Biochemist: A phenylalanine on one of the target's strands lies against both the framework and CDR2 of this nanobody. The target is the reductase component of 4-hydroxyphenylacetate 3-monooxygenase from Pseudomonadota.

Target: MNDTPLKDDMLQAMRRLAKSVTIITTSNGQQRFAMSATAVDSLSTEPPSLLICVNKTASLHAVLDAGADFCVNILGLQQEELSHLCSGPIKGEARFQRGDWRQSEDGIPYLADAQSAILCQQDGKFSYGTHSIFIGRIRQIHNSEEITPLVYLNGAYTTTAATPLAVAG

Starting nanobody: EVQLVESGGGLVQAGESLRLSCAASGSIAGAPLVGWYRQPPGKQREGVAAIIMGTIIAYAESVKGRFAISKANAKNTVYLQMNSLRPEDTAVYYCKVLEENAEYWGQGTQVTVSS

Computed backbone of the complex, before any changes:
């Protein structure tokens, strides 16, 4: 049968869902890997934990599938170039040529000037459709002082408004 | 505090089925993750099946199509139906409930699948 209109409607619906832009980073002990991603969400505060959804065709998927730890690097406004680099045709170590990349004690790359670099120990992997869900038990966090996230909305990069909306009372 | 008690493990032949149960002493309805993990002999613990964020049901690749997770919120119970069992499914199976502010594990139940 043909592709369903529902798939097209889903793609359109997802353009309305604003998401913080991240770079997922990991290592197999020999090489470093980075991929731009927006499929990240919190799970629990005790233990502190999150999940990420990774397409099985992504180059870092095999590394995570083997059980590697990883970092979620939440990007700031000025880091759009890094997102393009880590989602485009450039592969491998070349993705680390821009940005203040450092290495955790366990050998995982993290972005020192990210909005937040969230270092995770992998605590579960599960498959759903074209993607795997990886559970991360948070081990260490590096936060920037100001909150100025890079946002992806309707196929484009943007940011949040400077002034919070009024709280209804 | 939630206590988890697994049951339903045992020795079976390859190709047979088992149903594991995990009874919780409190509500599991709002937990961000409810699931089953297993630890094969001499190996690290691995995820088997989970209900994530209350609605997403996902499985380890090695068990898809053979295992089914479910929960009965009214009974505070999580189930794992294991069909077409293989020797490599031999492990201690643990129930896990991850709440927003706590992680709970059961004591484990042994499943042994002979060839």

Structural biologist: That is the target's Phe126, numbering each chain sequentially rather than by an antibody scheme. All structures and binding changes here are computed, with none measured at the bench.

Biochemist: What does serine in place of the nanobody's Asn101 do?

Structural biologist: It is predicted to weaken binding. This CDR3 asparagine only grazes the target's Ser44, Thr45 and Glu46, and the variant has no reliable pose, so contacts leave the loss unexplained.

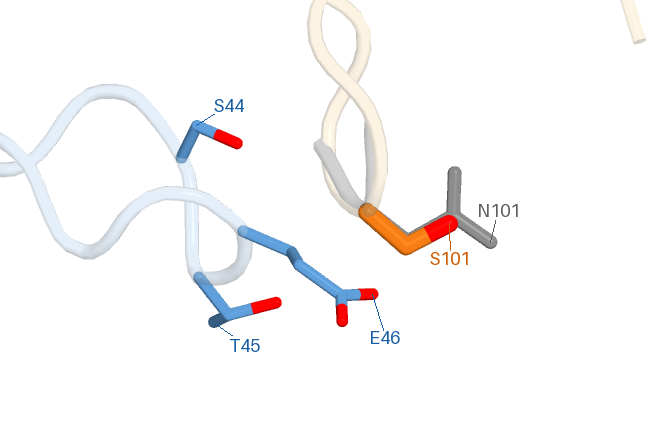
Serine in place of Asn101 near the target's Ser44, Thr45 and Glu46, with the old side chain gray, the new orange and target residues blue. Throughout, dashed lines are the polar contacts of just the one model drawn; the text goes by what most predictions agree on, which may be fewer bonds.

Biochemist: And aspartate in place of Glu103, also in CDR3?

Structural biologist: That is predicted to be deleterious. Glutamate forms a salt bridge with the target's Arg137, rests on Pro47 and hydrogen-bonds to the Glu46 backbone. The variant's placement is uncertain, but aspartate may be too short for that bridge.

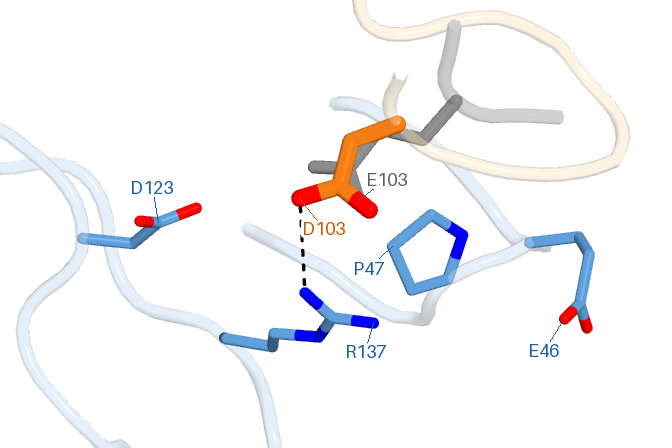
Aspartate in place of Glu103, with the target's Glu46, Pro47, Asp123 and Arg137.

Biochemist: What about aspartate in place of Tyr59, in CDR2?

Structural biologist: The mutation is predicted to be neutral. Both residues hydrogen-bond to the target's Ser127 backbone to backbone, which needs no ring. The nanobody's Lys64 no longer sits near the target's like-charged Lys56, without evident gain. Tyrosine stays.

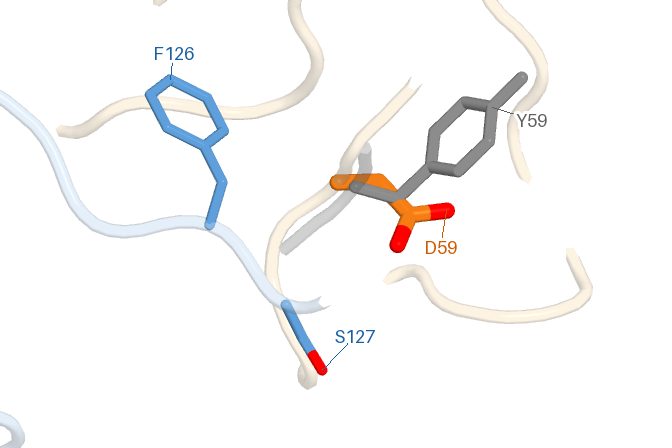
Aspartate in place of Tyr59, with the target's Phe126 and Ser127.

Biochemist: Isoleucine in place of Tyr59?

Structural biologist: This variant is predicted to bind more weakly, and its position on the target is unclear. Isoleucine could make the same backbone bond, so that contact doesn't account for the result.

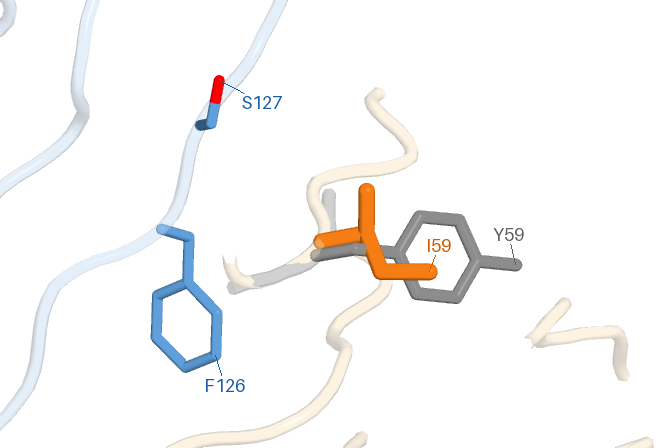
Isoleucine in place of Tyr59, with the target's Phe126 and Ser127.

Biochemist: And arginine in place of Tyr59?

Structural biologist: Weaker binding is predicted again, without a trustworthy pose. Positive charge might be unwelcome near the target's Lys56, though that cannot explain isoleucine. The starting nanobody remains the best design so far.

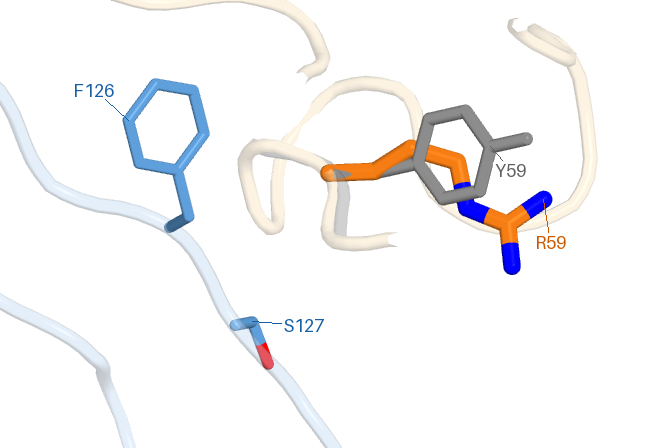
Arginine in place of Tyr59, with the target's Phe126 and Ser127.

Biochemist: How does valine in place of Ile52, in CDR2, fare?

Structural biologist: It is predicted to be deleterious. Isoleucine nestles against the target's Ile133. The variant cannot be placed reliably, but one carbon fewer may leave a gap in this hydrophobic patch.

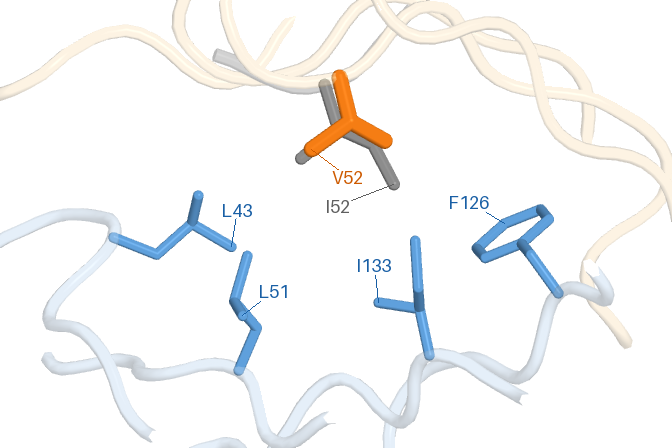
Valine in place of Ile52, with the target's Leu43, Leu51, Phe126 and Ile133.

Biochemist: The next round combines proline in place of Ile57 with glycine in place of Ala58.

Structural biologist: The pair is predicted to bind more tightly and becomes the best design so far. Proline lies against the target's Tyr128, which isoleucine only brushed. Glycine gives up alanine's packing against Phe126 and Tyr128. Meanwhile the nanobody's Ile52 gains contact with Phe126, and its Met53 moves from the target's Leu43 to Leu51. CDR2 seems to settle differently, but neither mutation can be credited alone.

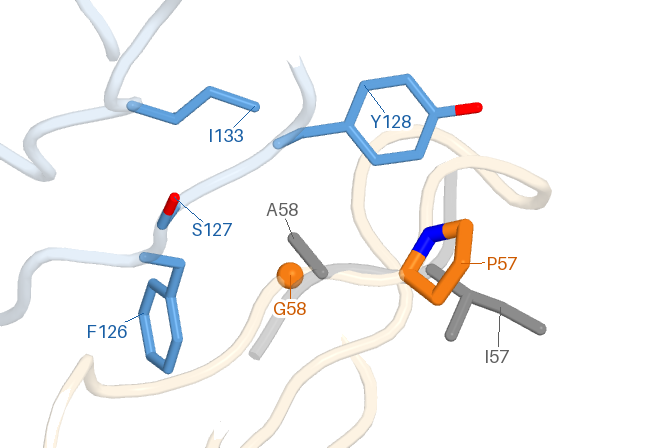
Proline in place of Ile57 and glycine in place of Ala58, with the target's Phe126, Ser127, Tyr128 and Ile133.

Biochemist: From there, what about tyrosine in place of Gly58?

Structural biologist: Predicted binding is much weaker, and no dependable pose emerges. Glycine just skims the target's Phe126 and Ser127, perhaps leaving no room for a ring.

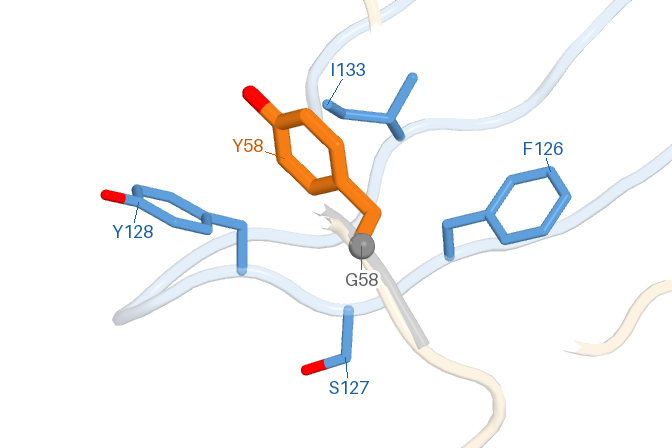
Tyrosine in place of Gly58, overlaid on the earlier design's pose, with the target's Phe126, Ser127, Tyr128 and Ile133.

Biochemist: Leucine in place of Ile52?

Structural biologist: That is predicted to be strongly deleterious. Isoleucine now touches both Phe126 and Ile133 of the target. The variant's pose is unresolved, but leucine is equally large and branches differently, so shape probably matters as well as size.

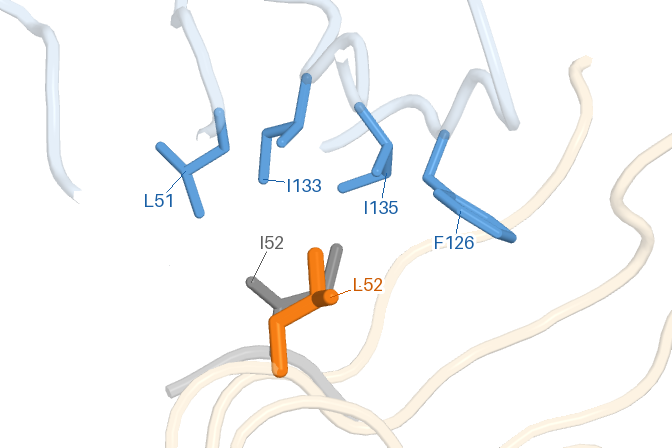
Leucine in place of Ile52, with the target's Leu51, Phe126, Ile133 and Ile135.

Biochemist: Arginine in place of Gly58?

Structural biologist: The nanobody is predicted to bind far more weakly, with no clear placement. A long, charged side chain plausibly suits the space beside the target's Phe126 poorly.

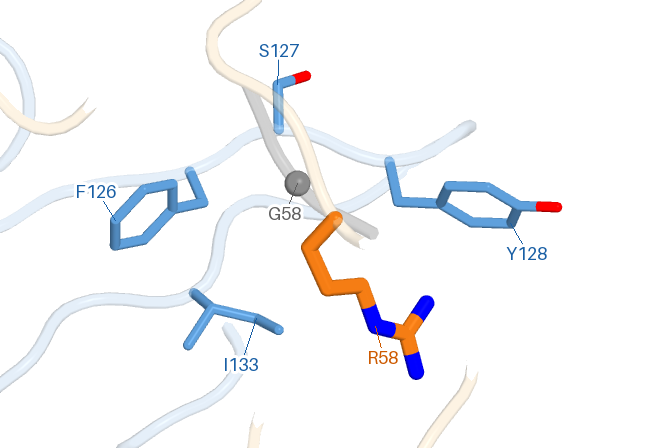
Arginine in place of Gly58, with the target's Phe126, Ser127, Tyr128 and Ile133.

Biochemist: In CDR3, what does threonine in place of Glu99 do?

Structural biologist: It is predicted to be beneficial and is carried forward. Both residues hydrogen-bond through their backbone to the target's Ser44, so contacts don't explain the gain. Shedding a negative charge near an acidic target loop might help.

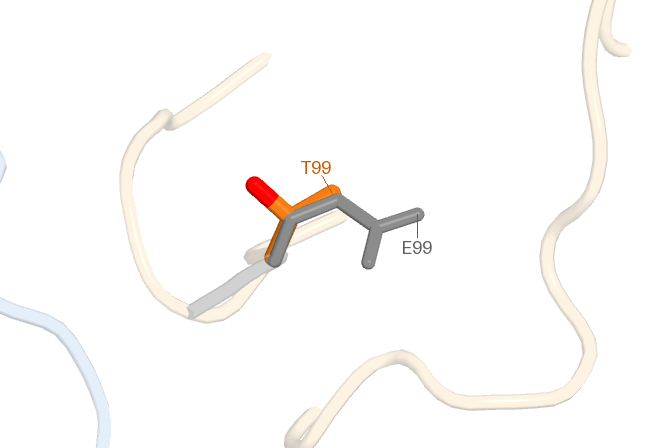
Threonine in place of Glu99, with no target residue close enough to draw.

Biochemist: What about aspartate in place of Pro32, in CDR1, together with alanine in place of Gly58?

Structural biologist: Together they are predicted to weaken binding greatly, and the pose is uncertain. Aspartate may be a poor partner for the target's Leu43, which proline touches, or alanine may crowd the rearranged CDR2. This round cannot separate them.

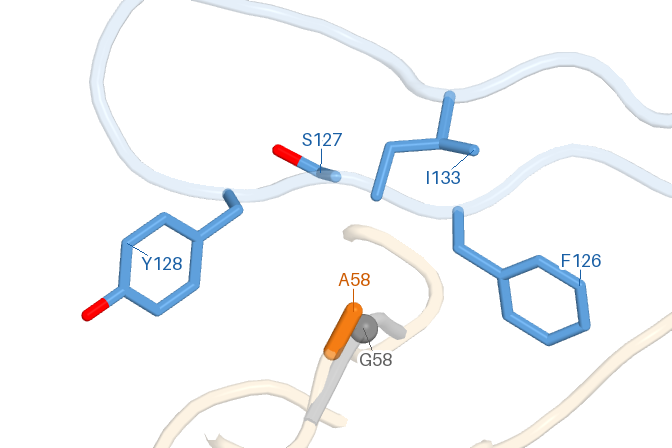
Alanine in place of Gly58, with the target's Phe126, Ser127, Tyr128 and Ile133.

Biochemist: Serine in place of Glu100, in CDR3?

Structural biologist: A large loss of binding is predicted, with no credible pose. Glutamate's backbone hydrogen-bonds to the target's Ser44 and Thr45. Serine could do likewise, so the cause is unclear, though the loop's shape may change.

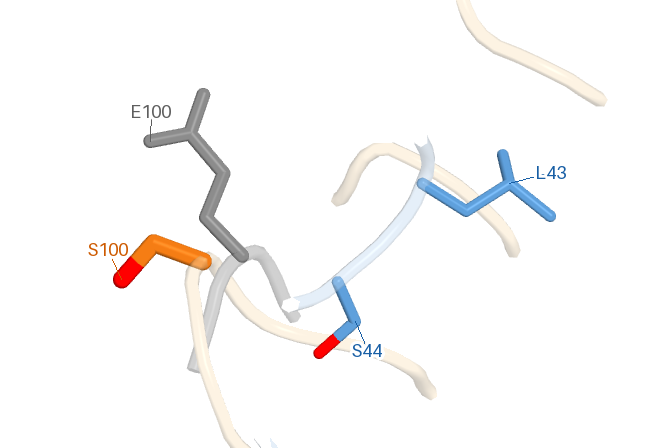
Serine in place of Glu100, overlaid on the earlier design's pose, with the target's Leu43 and Ser44.

Biochemist: And tyrosine in place of Lys96, at the base of CDR3?

Structural biologist: It is predicted to bind more weakly. Lysine forms a salt bridge with the target's Asp123, whereas tyrosine makes no lasting contact. Losing the bridge probably outweighs any relief from lysine's proximity to the target's Arg137.

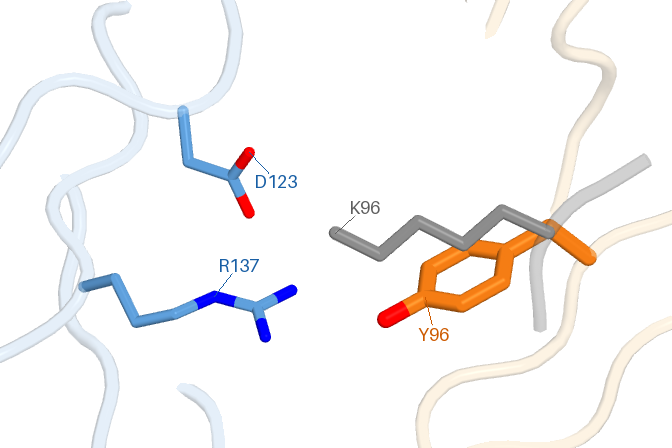
Tyrosine in place of Lys96, with the target's Asp123 and Arg137.

Biochemist: How about lysine in place of Pro32?

Structural biologist: Tighter binding is predicted, making this the best design so far. Like proline, lysine leans on the target's Leu43, presumably through its hydrocarbon stem. No new contact explains the improvement.

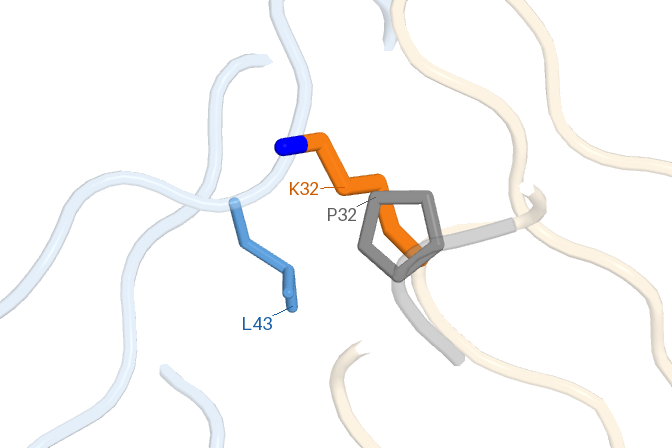
Lysine in place of Pro32, with the target's Leu43.

Biochemist: Arginine in place of Lys96?

Structural biologist: That mutation is predicted to be neutral, so lysine stays. Arginine keeps the salt bridge to the target's Asp123 and remains near Arg137. Given the tyrosine result, positive charge seems to be what counts.

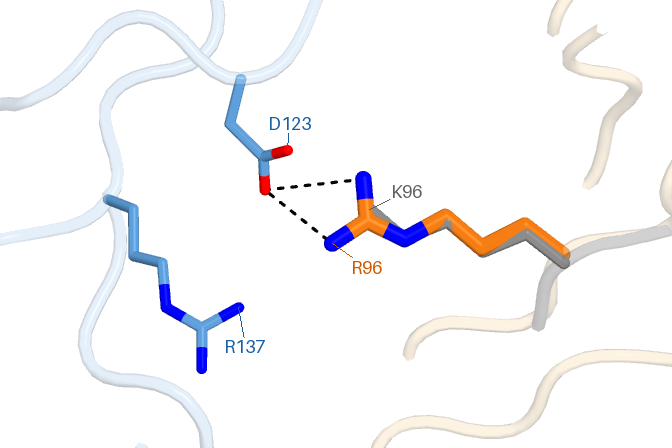
Arginine in place of Lys96, with the target's Asp123 and Arg137.

Biochemist: What about leucine in place of Gly58 with glycine in place of Asn101?

Structural biologist: The combination is predicted to be strongly deleterious. Leucine does contact the target's Phe126, Tyr128 and Ile133, but the nanobody's Leu33, Tyr37 and Ile52 lose their packing against Ile135, Phe126 and Ile133, respectively. Gly101, like asparagine, hardly touches the target. Leucine may wedge the surfaces apart, though glycine could share the blame.

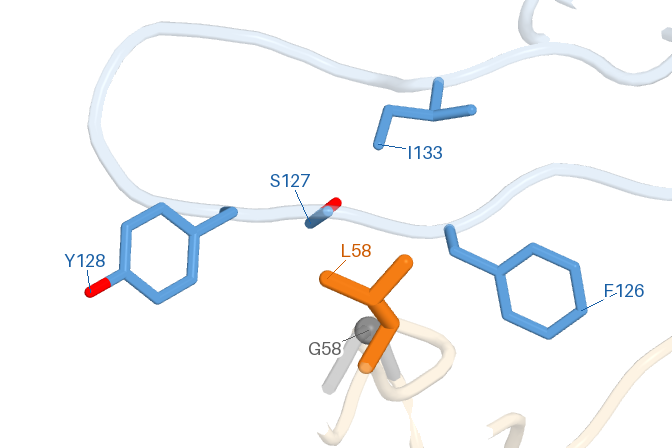
Leucine in place of Gly58, with the target's Phe126, Ser127, Tyr128 and Ile133.

Biochemist: Which design is best overall?

Structural biologist: The one carrying Lys32, Pro57, Gly58 and Thr99. It is predicted to bind far more tightly than the start, and its modelled interface is confident.

Final nanobody: EVQLVESGGGLVQAGESLRLSCAASGSIAGAKLVGWYRQPPGKQREGVAAIIMGTIPGYAESVKGRFAISKANAKNTVYLQMNSLRPEDTAVYYCKVLTENAEYWGQGTQVTVSS

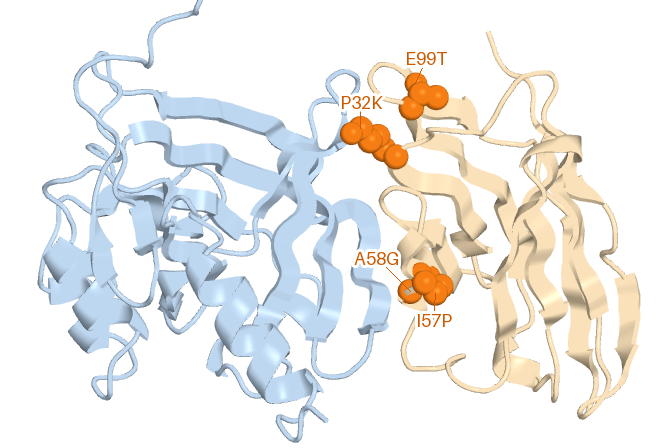
The final complex, with the target pale blue, the nanobody pale orange and side chains that differ from the start as orange spheres.

Biochemist: So what does this target want?

Structural biologist: The predictions favor a close hydrophobic fit around its Phe126, Tyr128 and Ile133, supplied by the nanobody's Tyr37, Ala50, Ile52, Ile56 and Pro57, with little Gly58 alongside. Nearby, the nanobody's Leu33 covers the target's Ile135, Met53 covers Leu51, and Lys32 and Leu98 meet Leu43.

They also favor lysine or arginine at nanobody position 96 for the target's Asp123, and glutamate at 103 for its Arg137. The nanobody's Glu61 pairs with the target's Lys56. Backbone hydrogen bonds join nanobody position 59 to the target's Ser127, and Thr99, Glu100 and Ala102 to the stretch from Ser44 to Glu46.

In the nanobody, they argue against bulk at 58, valine or leucine at 52, isoleucine or arginine at 59, serine at 100 or 101, shortening Glu103, and losing the charge at 96.